# Side-chain replacements in a minibinder against RimP

RimP is a bacterial maturation factor that helps assemble the small ribosomal subunit. The version targeted here, possibly a single domain of the protein, comes from an unclassified member of Candidatus Omnitrophota. The binding site spans a helix, nearby strands and their adjoining loops.

The target sequence: MFEELTHKIHDLIMSSLEPMSSELIELNIKQRAKTFVVGLLVDRPQGGITIDECSAINKHIVRELERMRLLGENFEVDVASPGVDRPLKTCRDFERVRGRCVRFHLRGPLDHKLEYAGIIREVKDTAVVIDARGQMMELNFDNIHKAVQVL

The starting binder, 93 residues long: SEEVERRLKFVDLVLSRVPGVSPEIRERARRIVRENPDVLLQVALRKIKRLLEERGVDLDTFFKYIRMFYPSYAGNGPSSGEAALKLLMANVD

This is the structural model for those sequences.
């Protein structure tokens, strides 16, 4: 079944990414005809992973899957970075964009506004602290409907 | 099928430029293509790479001519851009 195999692939990927100073953001495994397609979204802990770094990770994962024979010979690996338009959801997502500008859409108003844009200054377990045009504000994750990086 | 014939032409073209590819190696590579009609191209090419490795054939030249001829093989489809070639080569090389 996919569940046991997916777990083994996930463990292989996590073991491979650690020495390469990279984090797994998403893993998607599909089967098209007789081929497994293994899609990874990856980034550096501080963000900014390059295309060449993604390619190097891609080649390494292919070689490890071949060596371990977890998927046989009929597989493809696609390693990519997340796009800037990917919504930020987790504490780790906000950590990777520390120092960058993010637009927030809130579930309930704060200071009579439902939208804020600010630079990520601090990420806590339950909240993010932003600098909104010189005003430091704390936004609870519970009140964040959507957060997207801006230029 | 038409796709298998396109892949055979592509593989024949690539291998025609690679030194050390005997008629026997070429026939084995053609068999790999015919026997794997339902896999992605990069999977078939990885199988051919393994064949070439086992026979001591220069892989750098093999990769060079894949890069050179892939755009003609891919044509005008959504798989014809520079990104598609990078993904192909990340799975073959």
């Amino acid at each position: 079944m996919f569940e046991e195999l997916t777990h083994k692939i996930h463990d292989l990927i996590m073991s491979s990414l650690e020495p390469m100073s990279s984090e797994l953001i998403e893993l998607n495994i599909k089967q098209r005809a007789k081929t497994f397609v293994v899609g990874l979204l990856v980034d550096r802990p501080q963000g900014g992973i390059t295309i060449d770094e993604c390619s190097a990770i891609n080649k390494h994962i292919v070689r490890e899957l071949e060596r371990m024979r977890l998927l046989g010979e009929n597989f493809e690996v696609d390693v990519a970075s997340p796009g800037v338009d990917r919504p930020l959801k987790t504490c780790r997502d906000f950590e990777r964009v520390r120092g960058r500008c993010v637009r927030f859409h809130l579930r309930g108003p704060l200071d009579h506004k439902l939208e804020y844009a600010g630079i990520i200054r601090e990420v806590k377990d339950t909240a993010v602290v932003i600098d909104a045009r010189g005003q430091m504000m704390e936004l609870n994750f519970d009140n964040i409907h959507k957060a997207v990086q801006v230029l | 099928s038409e796709e298998v014939e396109r892949r055979l032409k592509f593989v024949d073209l690539v291998l025609s430029r690679v030194p050390g590819v005997s008629p026997e190696i070429r026939e084995r590579a053609r068999r790999i293509v015919r026997e794997n009609p339902d896999v992605l191209l990069q999977v078939a090419l990885r199988k051919i790479k393994r064949l070439l490795e086992e026979r001591g054939v220069d892989l750098d030249t093999f990769f060079k001519y894949i890069r050179m001829f892939y755009p003609s093989y891919a044509g005008n489809g959504p798989s014809s851009g520079e990104a598609a070639l990078k993904l192909l080569m990340a799975n073959v090389d």

Every structure and every effect on binding described here was computed, not measured in an experiment.

At the start, the binder's third helix lay against the target's Glu73 to Glu76 stretch, with one side chain also reaching Val62 and Glu66 on the target helix. The binder's fifth helix met the target's Ile51, Asn58 and Glu76 to Asp78. A script chose the replacements, making each mutant from the best design so far.

## V43I and R46K

Making V43I and R46K together in the binder's third helix sharply decreased predicted affinity relative to the starting design. Val43 had rested on the target's Asn74. Arg46 had packed against the target's Val62, Glu66 and Phe75, formed a salt bridge with Glu66, and hydrogen-bonded to the backbone of Glu73 and Phe75.

The mutant could not be placed reliably on the target. Lysine keeps the charge but lacks arginine's broad array of hydrogen-bond donors, a plausible cause, though this pair could not separate the replacements. Both were discarded.

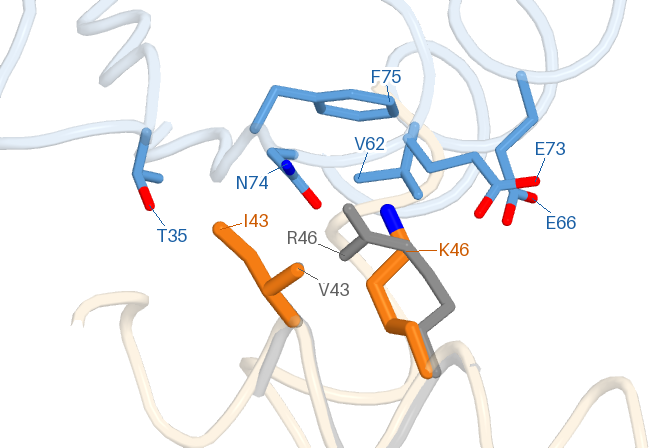
V43I and R46K laid onto the earlier pose near the target's Val62, Glu66, Glu73, Asn74 and Phe75, with old side chains gray, new ones orange and target residues blue. Here and below, any dashes link polar atoms that lie close in one sampled model; a bond that most other predictions lack is treated as absent in the text.

## V39N

With the starting design as the baseline, V39N raised predicted affinity. Val39, in the loop before the third helix, had only grazed the target's Thr35 and Asn74, and Asn39 made no lasting contact.

The differences lay around it. The binder's Pro37 settled against the target's Lys34 and Asn74, and its Asp38 hydrogen-bonded to the Lys34 backbone. Meanwhile, binder residues Leu40 and Val43 lost their packing on Glu76 and Asn74, respectively, and Lys47 lost its salt bridge to Glu73. The gain may have come from reseating the loop. V39N was carried forward.

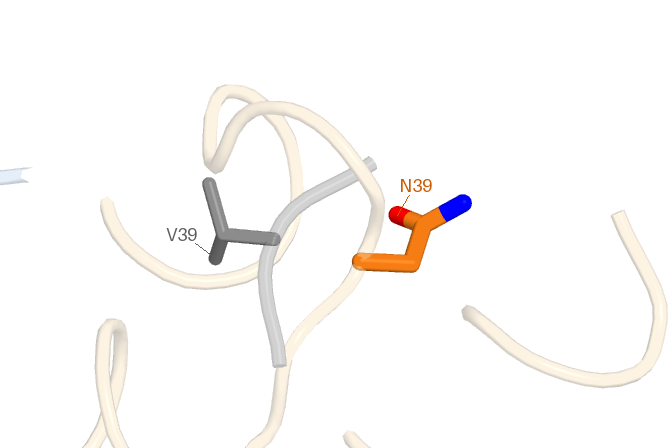
V39N, with the old binder laid onto the new pose and no target residue close enough to draw.

## R46A

R46A, within the binding region of the third helix, strongly disfavored predicted binding, and no convincing complex emerged. Alanine's methyl group can supply neither the salt bridge to the target's Glu66 nor the hydrogen bonds to its Glu73 and Phe75 backbone. Arg46 apparently tied the target's helix, loop and strand to one point on the binder, and it stayed.

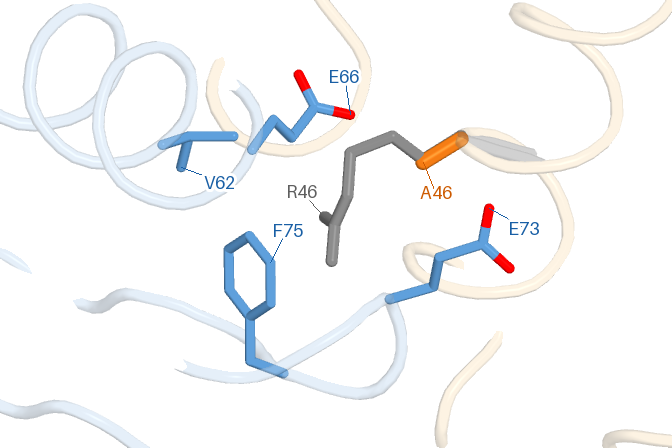
R46A laid onto the earlier pose, beside the target's Val62, Glu66, Glu73 and Phe75.

## R46H

The R46H mutant, modelled with the target, appeared to be a much weaker binder than the best design so far. Its position on the target was again uncertain. Histidine can donate hydrogen bonds, but it is shorter than arginine and usually uncharged, so it probably could not serve both the target's Glu66 and the backbone across from it. Arginine was retained.

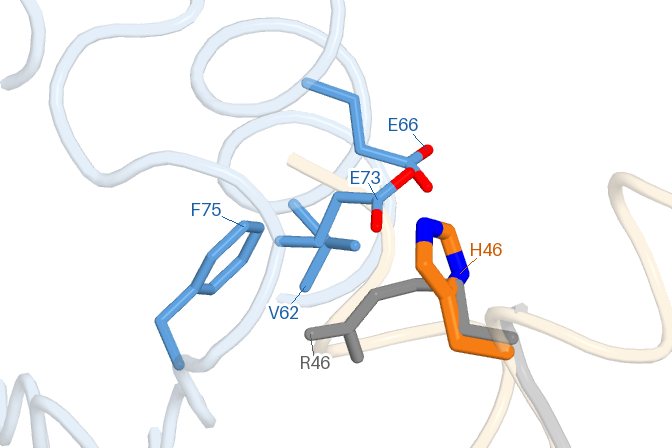
R46H laid onto the earlier pose, with the target's Val62, Glu66, Glu73 and Phe75.

## P37T and Q42Y

Per the model, combining P37T and Q42Y probably lowered affinity by a wide margin. In the binder's loop, Pro37 had leaned on the target's Lys34 and Asn74. In the third helix, Gln42 had packed against and hydrogen-bonded to the target's Glu76.

No dependable binding arrangement was found. Threonine might have loosened the loop, or tyrosine might have crowded the target strand, but neither was tested alone. Both were dropped.

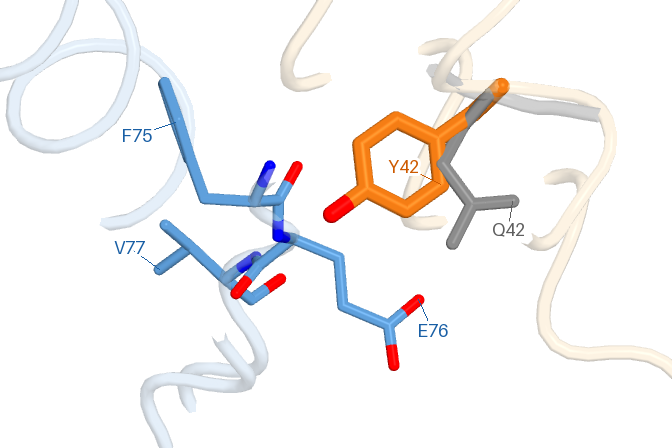
Q42Y laid onto the earlier pose, next to the target's Phe75, Glu76 and Val77.

## D93Y

According to the structural model, D93Y decreased binding. Asp93, the binder's C-terminal residue, had hydrogen-bonded through its backbone to the target's Arg63, whereas Tyr93 merely brushed that residue. Removing a negative charge near an arginine may have made the tail less inclined to sit there. Aspartate stayed.

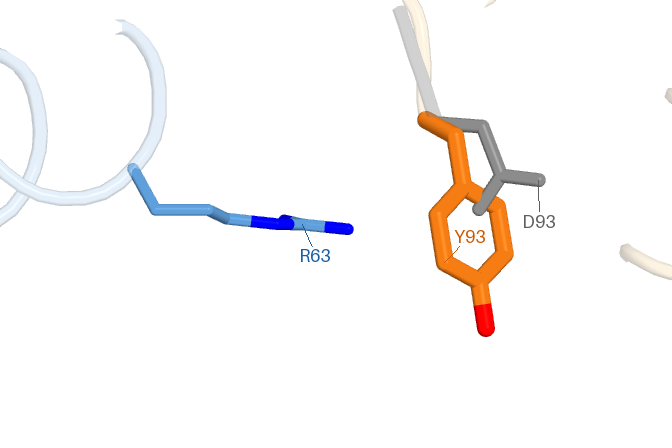
D93Y and the target's Arg63.

## L40K

Introducing L40K into the binder's loop decreased predicted affinity relative to the best design so far. Leu40 had packed on the target's Thr35. Lys40 instead lay against Glu76 and made a backbone hydrogen bond with it, while the binder's Asn39 moved onto Thr35.

No salt bridge formed, despite the opposite charges. The binder's Pro37 also lost contact with the target's Lys34 and Asn74, and Asp38 lost its bond to Lys34, which probably outweighed the gains. Lysine was not kept.

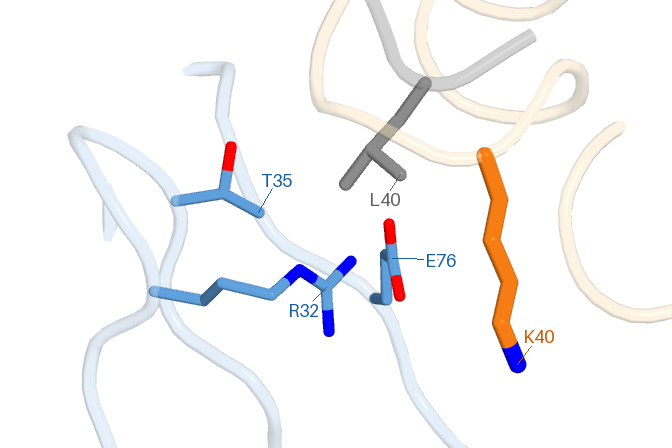
L40K among the target's Arg32, Thr35 and Glu76.

## K86Y

Against the same baseline, K86Y greatly lowered predicted affinity. Lys86, in the binder's fifth helix, had formed a salt bridge with the target's Asp52 in this design, and the uncharged tyrosine found no stable partner. The distant loop contacts made by the binder's Pro37 and Asp38 also vanished, suggesting that the effect spread across the interface. Lys86 remained.

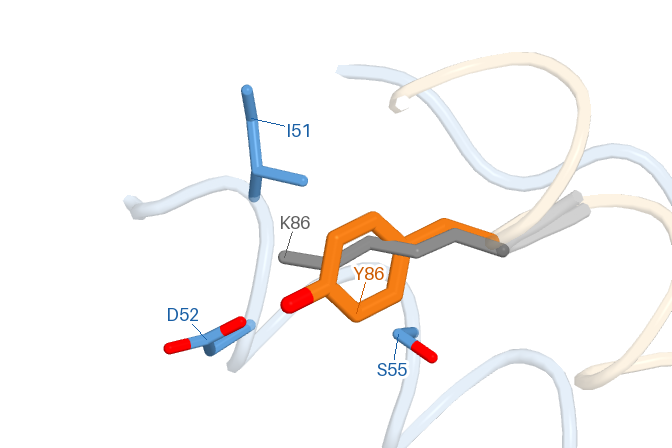
K86Y near the target's Ile51, Asp52 and Ser55.

## K47A

K47A, in the third helix, heavily disfavored predicted binding and left the binder without a well-defined placement. Lys47 had hydrogen-bonded to the target's Asn74, close to the acidic Glu73. Alanine removed both the donor and the positive charge, which this polar loop seemed to need. The replacement was discarded.

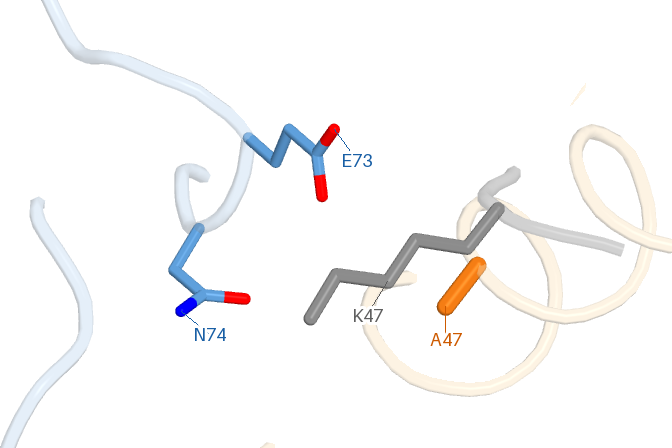
K47A beside the target's Glu73 and Asn74.

## Q42S

In the modelled complex, Q42S looked like a stronger binder than the best design so far. Gln42 had both packed on and hydrogen-bonded to the target's Glu76, and serine kept the hydrogen bond with less bulk.

The binder's Val43 regained its contact with the target's Asn74, and its Asn91 packed on Glu76. A shorter donor may have let both helices sit more snugly against the target. Q42S joined V39N in the best design so far.

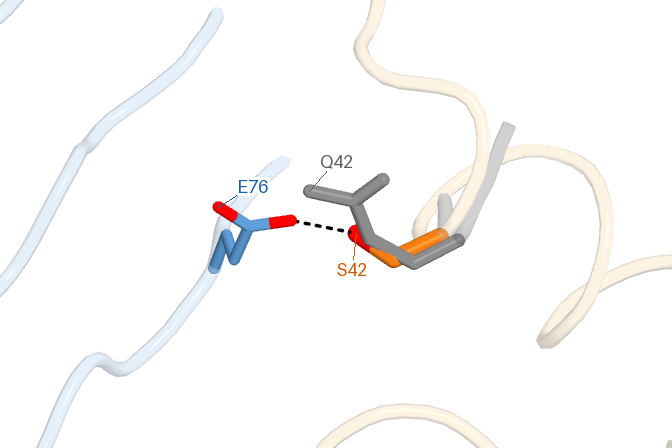
Q42S and the target's Glu76.

## L40A

Per the model, L40A probably left affinity about where it was. Leucine's packing on the target's Thr35 gave way to a hydrogen bond from the Ala40 backbone. The binder's Asp38 also gained packing and a backbone-to-backbone hydrogen bond with the target's Lys34. These gains seemed to offset the lost side-chain contact, and the mutant was not adopted.

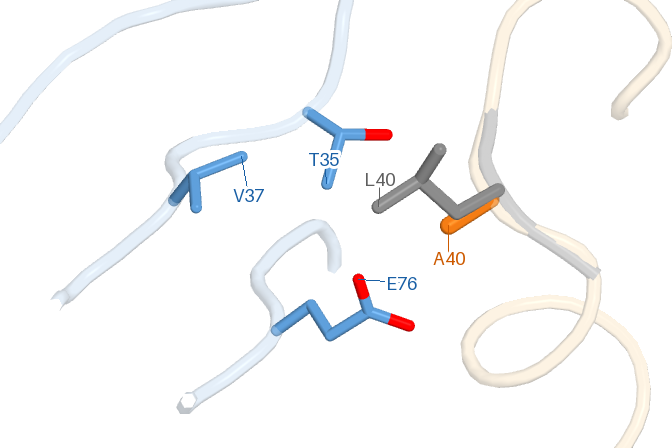
L40A with the target's Thr35, Val37 and Glu76.

## N39V and L40A

According to the structural model, N39V together with L40A increased binding. Asn39 had lacked a steady partner, but Val39 packed on the target's Lys34 and Asn74. Ala40 both hydrogen-bonded through its backbone to Thr35 and packed against it, as leucine had. The binder's Asp38 again gained packing and backbone pairing with Lys34, and its Val43 reached Phe75.

Since L40A alone had been neutral, restoring valine made the difference in this setting. Yet the same valine had been worse than asparagine alongside Leu40 and Gln42. Smaller neighbors may have let it reach a surface it previously only skimmed. Both replacements were carried forward.

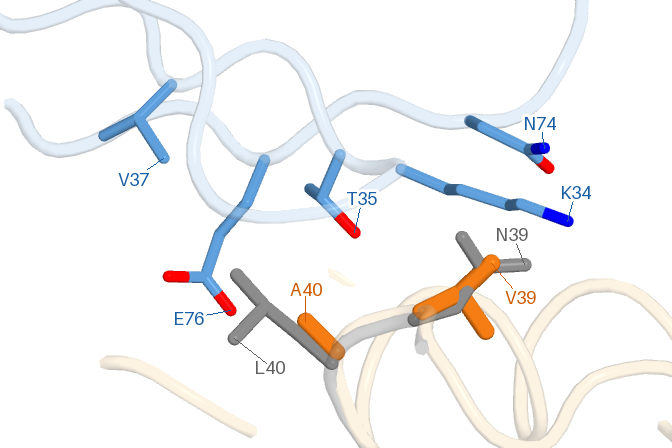
N39V and L40A facing the target's Lys34, Thr35, Val37, Asn74 and Glu76.

## K47F and K86Y

Placing K47F and K86Y on the binder's third and fifth helices sharply decreased predicted affinity relative to the best design so far. Lys47 had made a salt bridge with the target's Glu73 and a hydrogen bond with Asn74, while phenylalanine only packed on Glu73. Lys86 had rested on the target's Ile51, which tyrosine hardly reached.

In the binder's loop, Asp38 lost its backbone pairing with Lys34 and Ala40 its packing on Thr35. K86Y had already fared badly alone, so phenylalanine's share of the loss was unclear. Both lysines stayed.

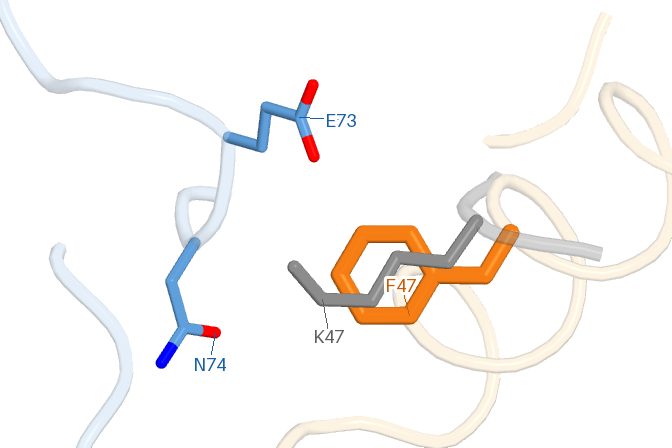
K47F beside the target's Glu73 and Asn74.

## A90E

Compared with the best design so far, A90E lowered predicted affinity steeply, and the model could not settle on a bound position. Ala90, in the fifth helix, had packed against Asn58 on the target helix. Such a close approach probably left little room for a longer, charged side chain, even with the target's Lys59 nearby. Alanine was retained.

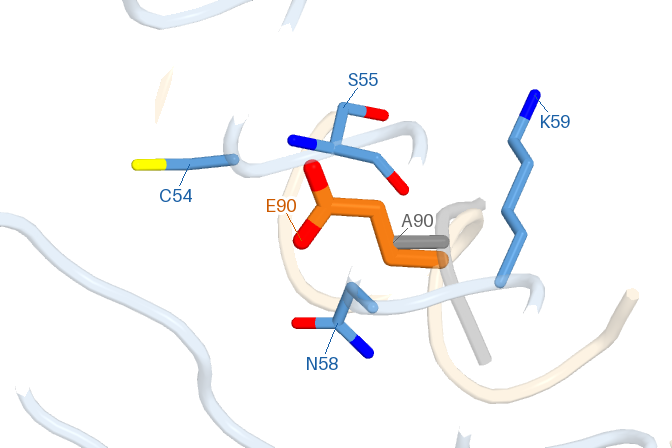
A90E laid onto the earlier pose, near the target's Cys54, Ser55, Asn58 and Lys59.

## V43I

V43I by itself disfavored predicted binding. Isoleucine kept valine's contacts with the target's Asn74 and Phe75 and added Glu76, while the binder's Lys86 gained a salt bridge with Asp52.

However, the binder's Asp38 lost its packing and backbone pairing with Lys34, and Val39 left Asn74. The binder's Arg67 also came near the like-charged Lys59 of the target. The extra methyl group may have nudged the binder enough to unseat its loop, so valine stayed.

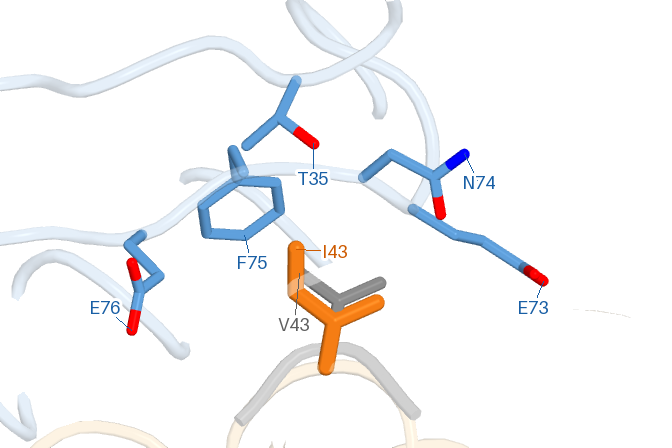
V43I among the target's Thr35, Glu73, Asn74, Phe75 and Glu76.

## V39A

Modelled with the target, V39A appeared to bind more weakly than the best design so far. Valine had packed on the target's Lys34 and Asn74, whereas alanine only skimmed Thr35. The binder's Lys47 gained packing on Glu73, but Asp38 lost its packing and backbone pairing with Lys34, and Ala40 stopped packing on Thr35. In this version of the loop, valine's bulk seemed to steady its neighbors, and it was kept.

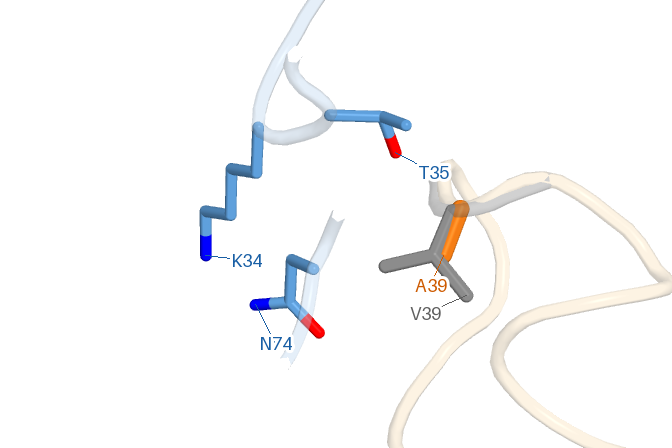
V39A with the target's Lys34, Thr35 and Asn74.

## The final design

The best design overall came from the N39V and L40A mutant. With position 39 back to valine, it differed from the start only by L40A and Q42S. Its predicted binding was far better than the starting design's, and its interface was modelled with confidence.

The final sequence: SEEVERRLKFVDLVLSRVPGVSPEIRERARRIVRENPDVALSVALRKIKRLLEERGVDLDTFFKYIRMFYPSYAGNGPSSGEAALKLLMANVD

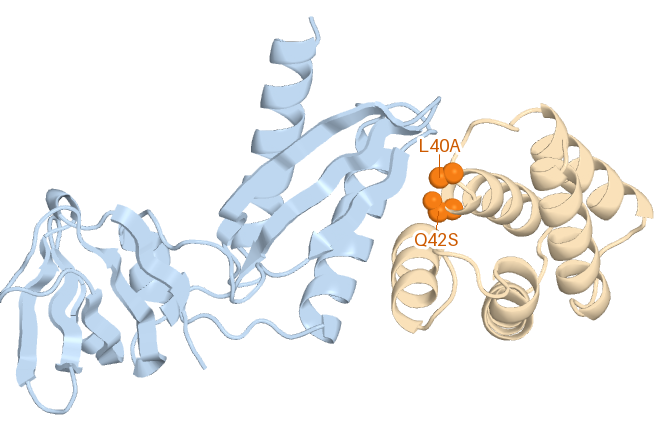
The whole final complex, with the target pale blue, the binder pale orange and the L40A and Q42S side chains as orange spheres.

## What RimP wants from a binder

The predictions favor positive charges on the binder's third helix, facing the target's Glu66 and Glu73. Position 46 called for arginine, which combined packing, a salt bridge and hydrogen bonds to the target backbone. Lys47 bound the Glu73 and Asn74 loop in the model, joined at Glu73 by the untested Arg50.

Nearby, the predictions favor compact side chains: serine at 42 to hydrogen-bond with the target's Glu76, and valine at 43 against Asn74 and Phe75. In the binder's loop, Val39 with Ala40 did best, accompanied by backbone hydrogen bonds to the target's Lys34 and Thr35. The preference at 39 depended on its surroundings, so these positions are best considered together.

On the fifth helix, the predictions favor lysine at 86, near the target's Ile51 and Asp52, and alanine at 90 against Asn58. The binder's Leu87 and Asn91 held the target strand from Glu76 to Asp78 but were never varied.

The models argue against replacing Arg46 or stripping the charge from Lys47, and against lysine at 40, isoleucine at 43, glutamate at 90 and tyrosine at 86 or 93. A new contact was often a poor trade when it came with a looser hold on the target's Lys34.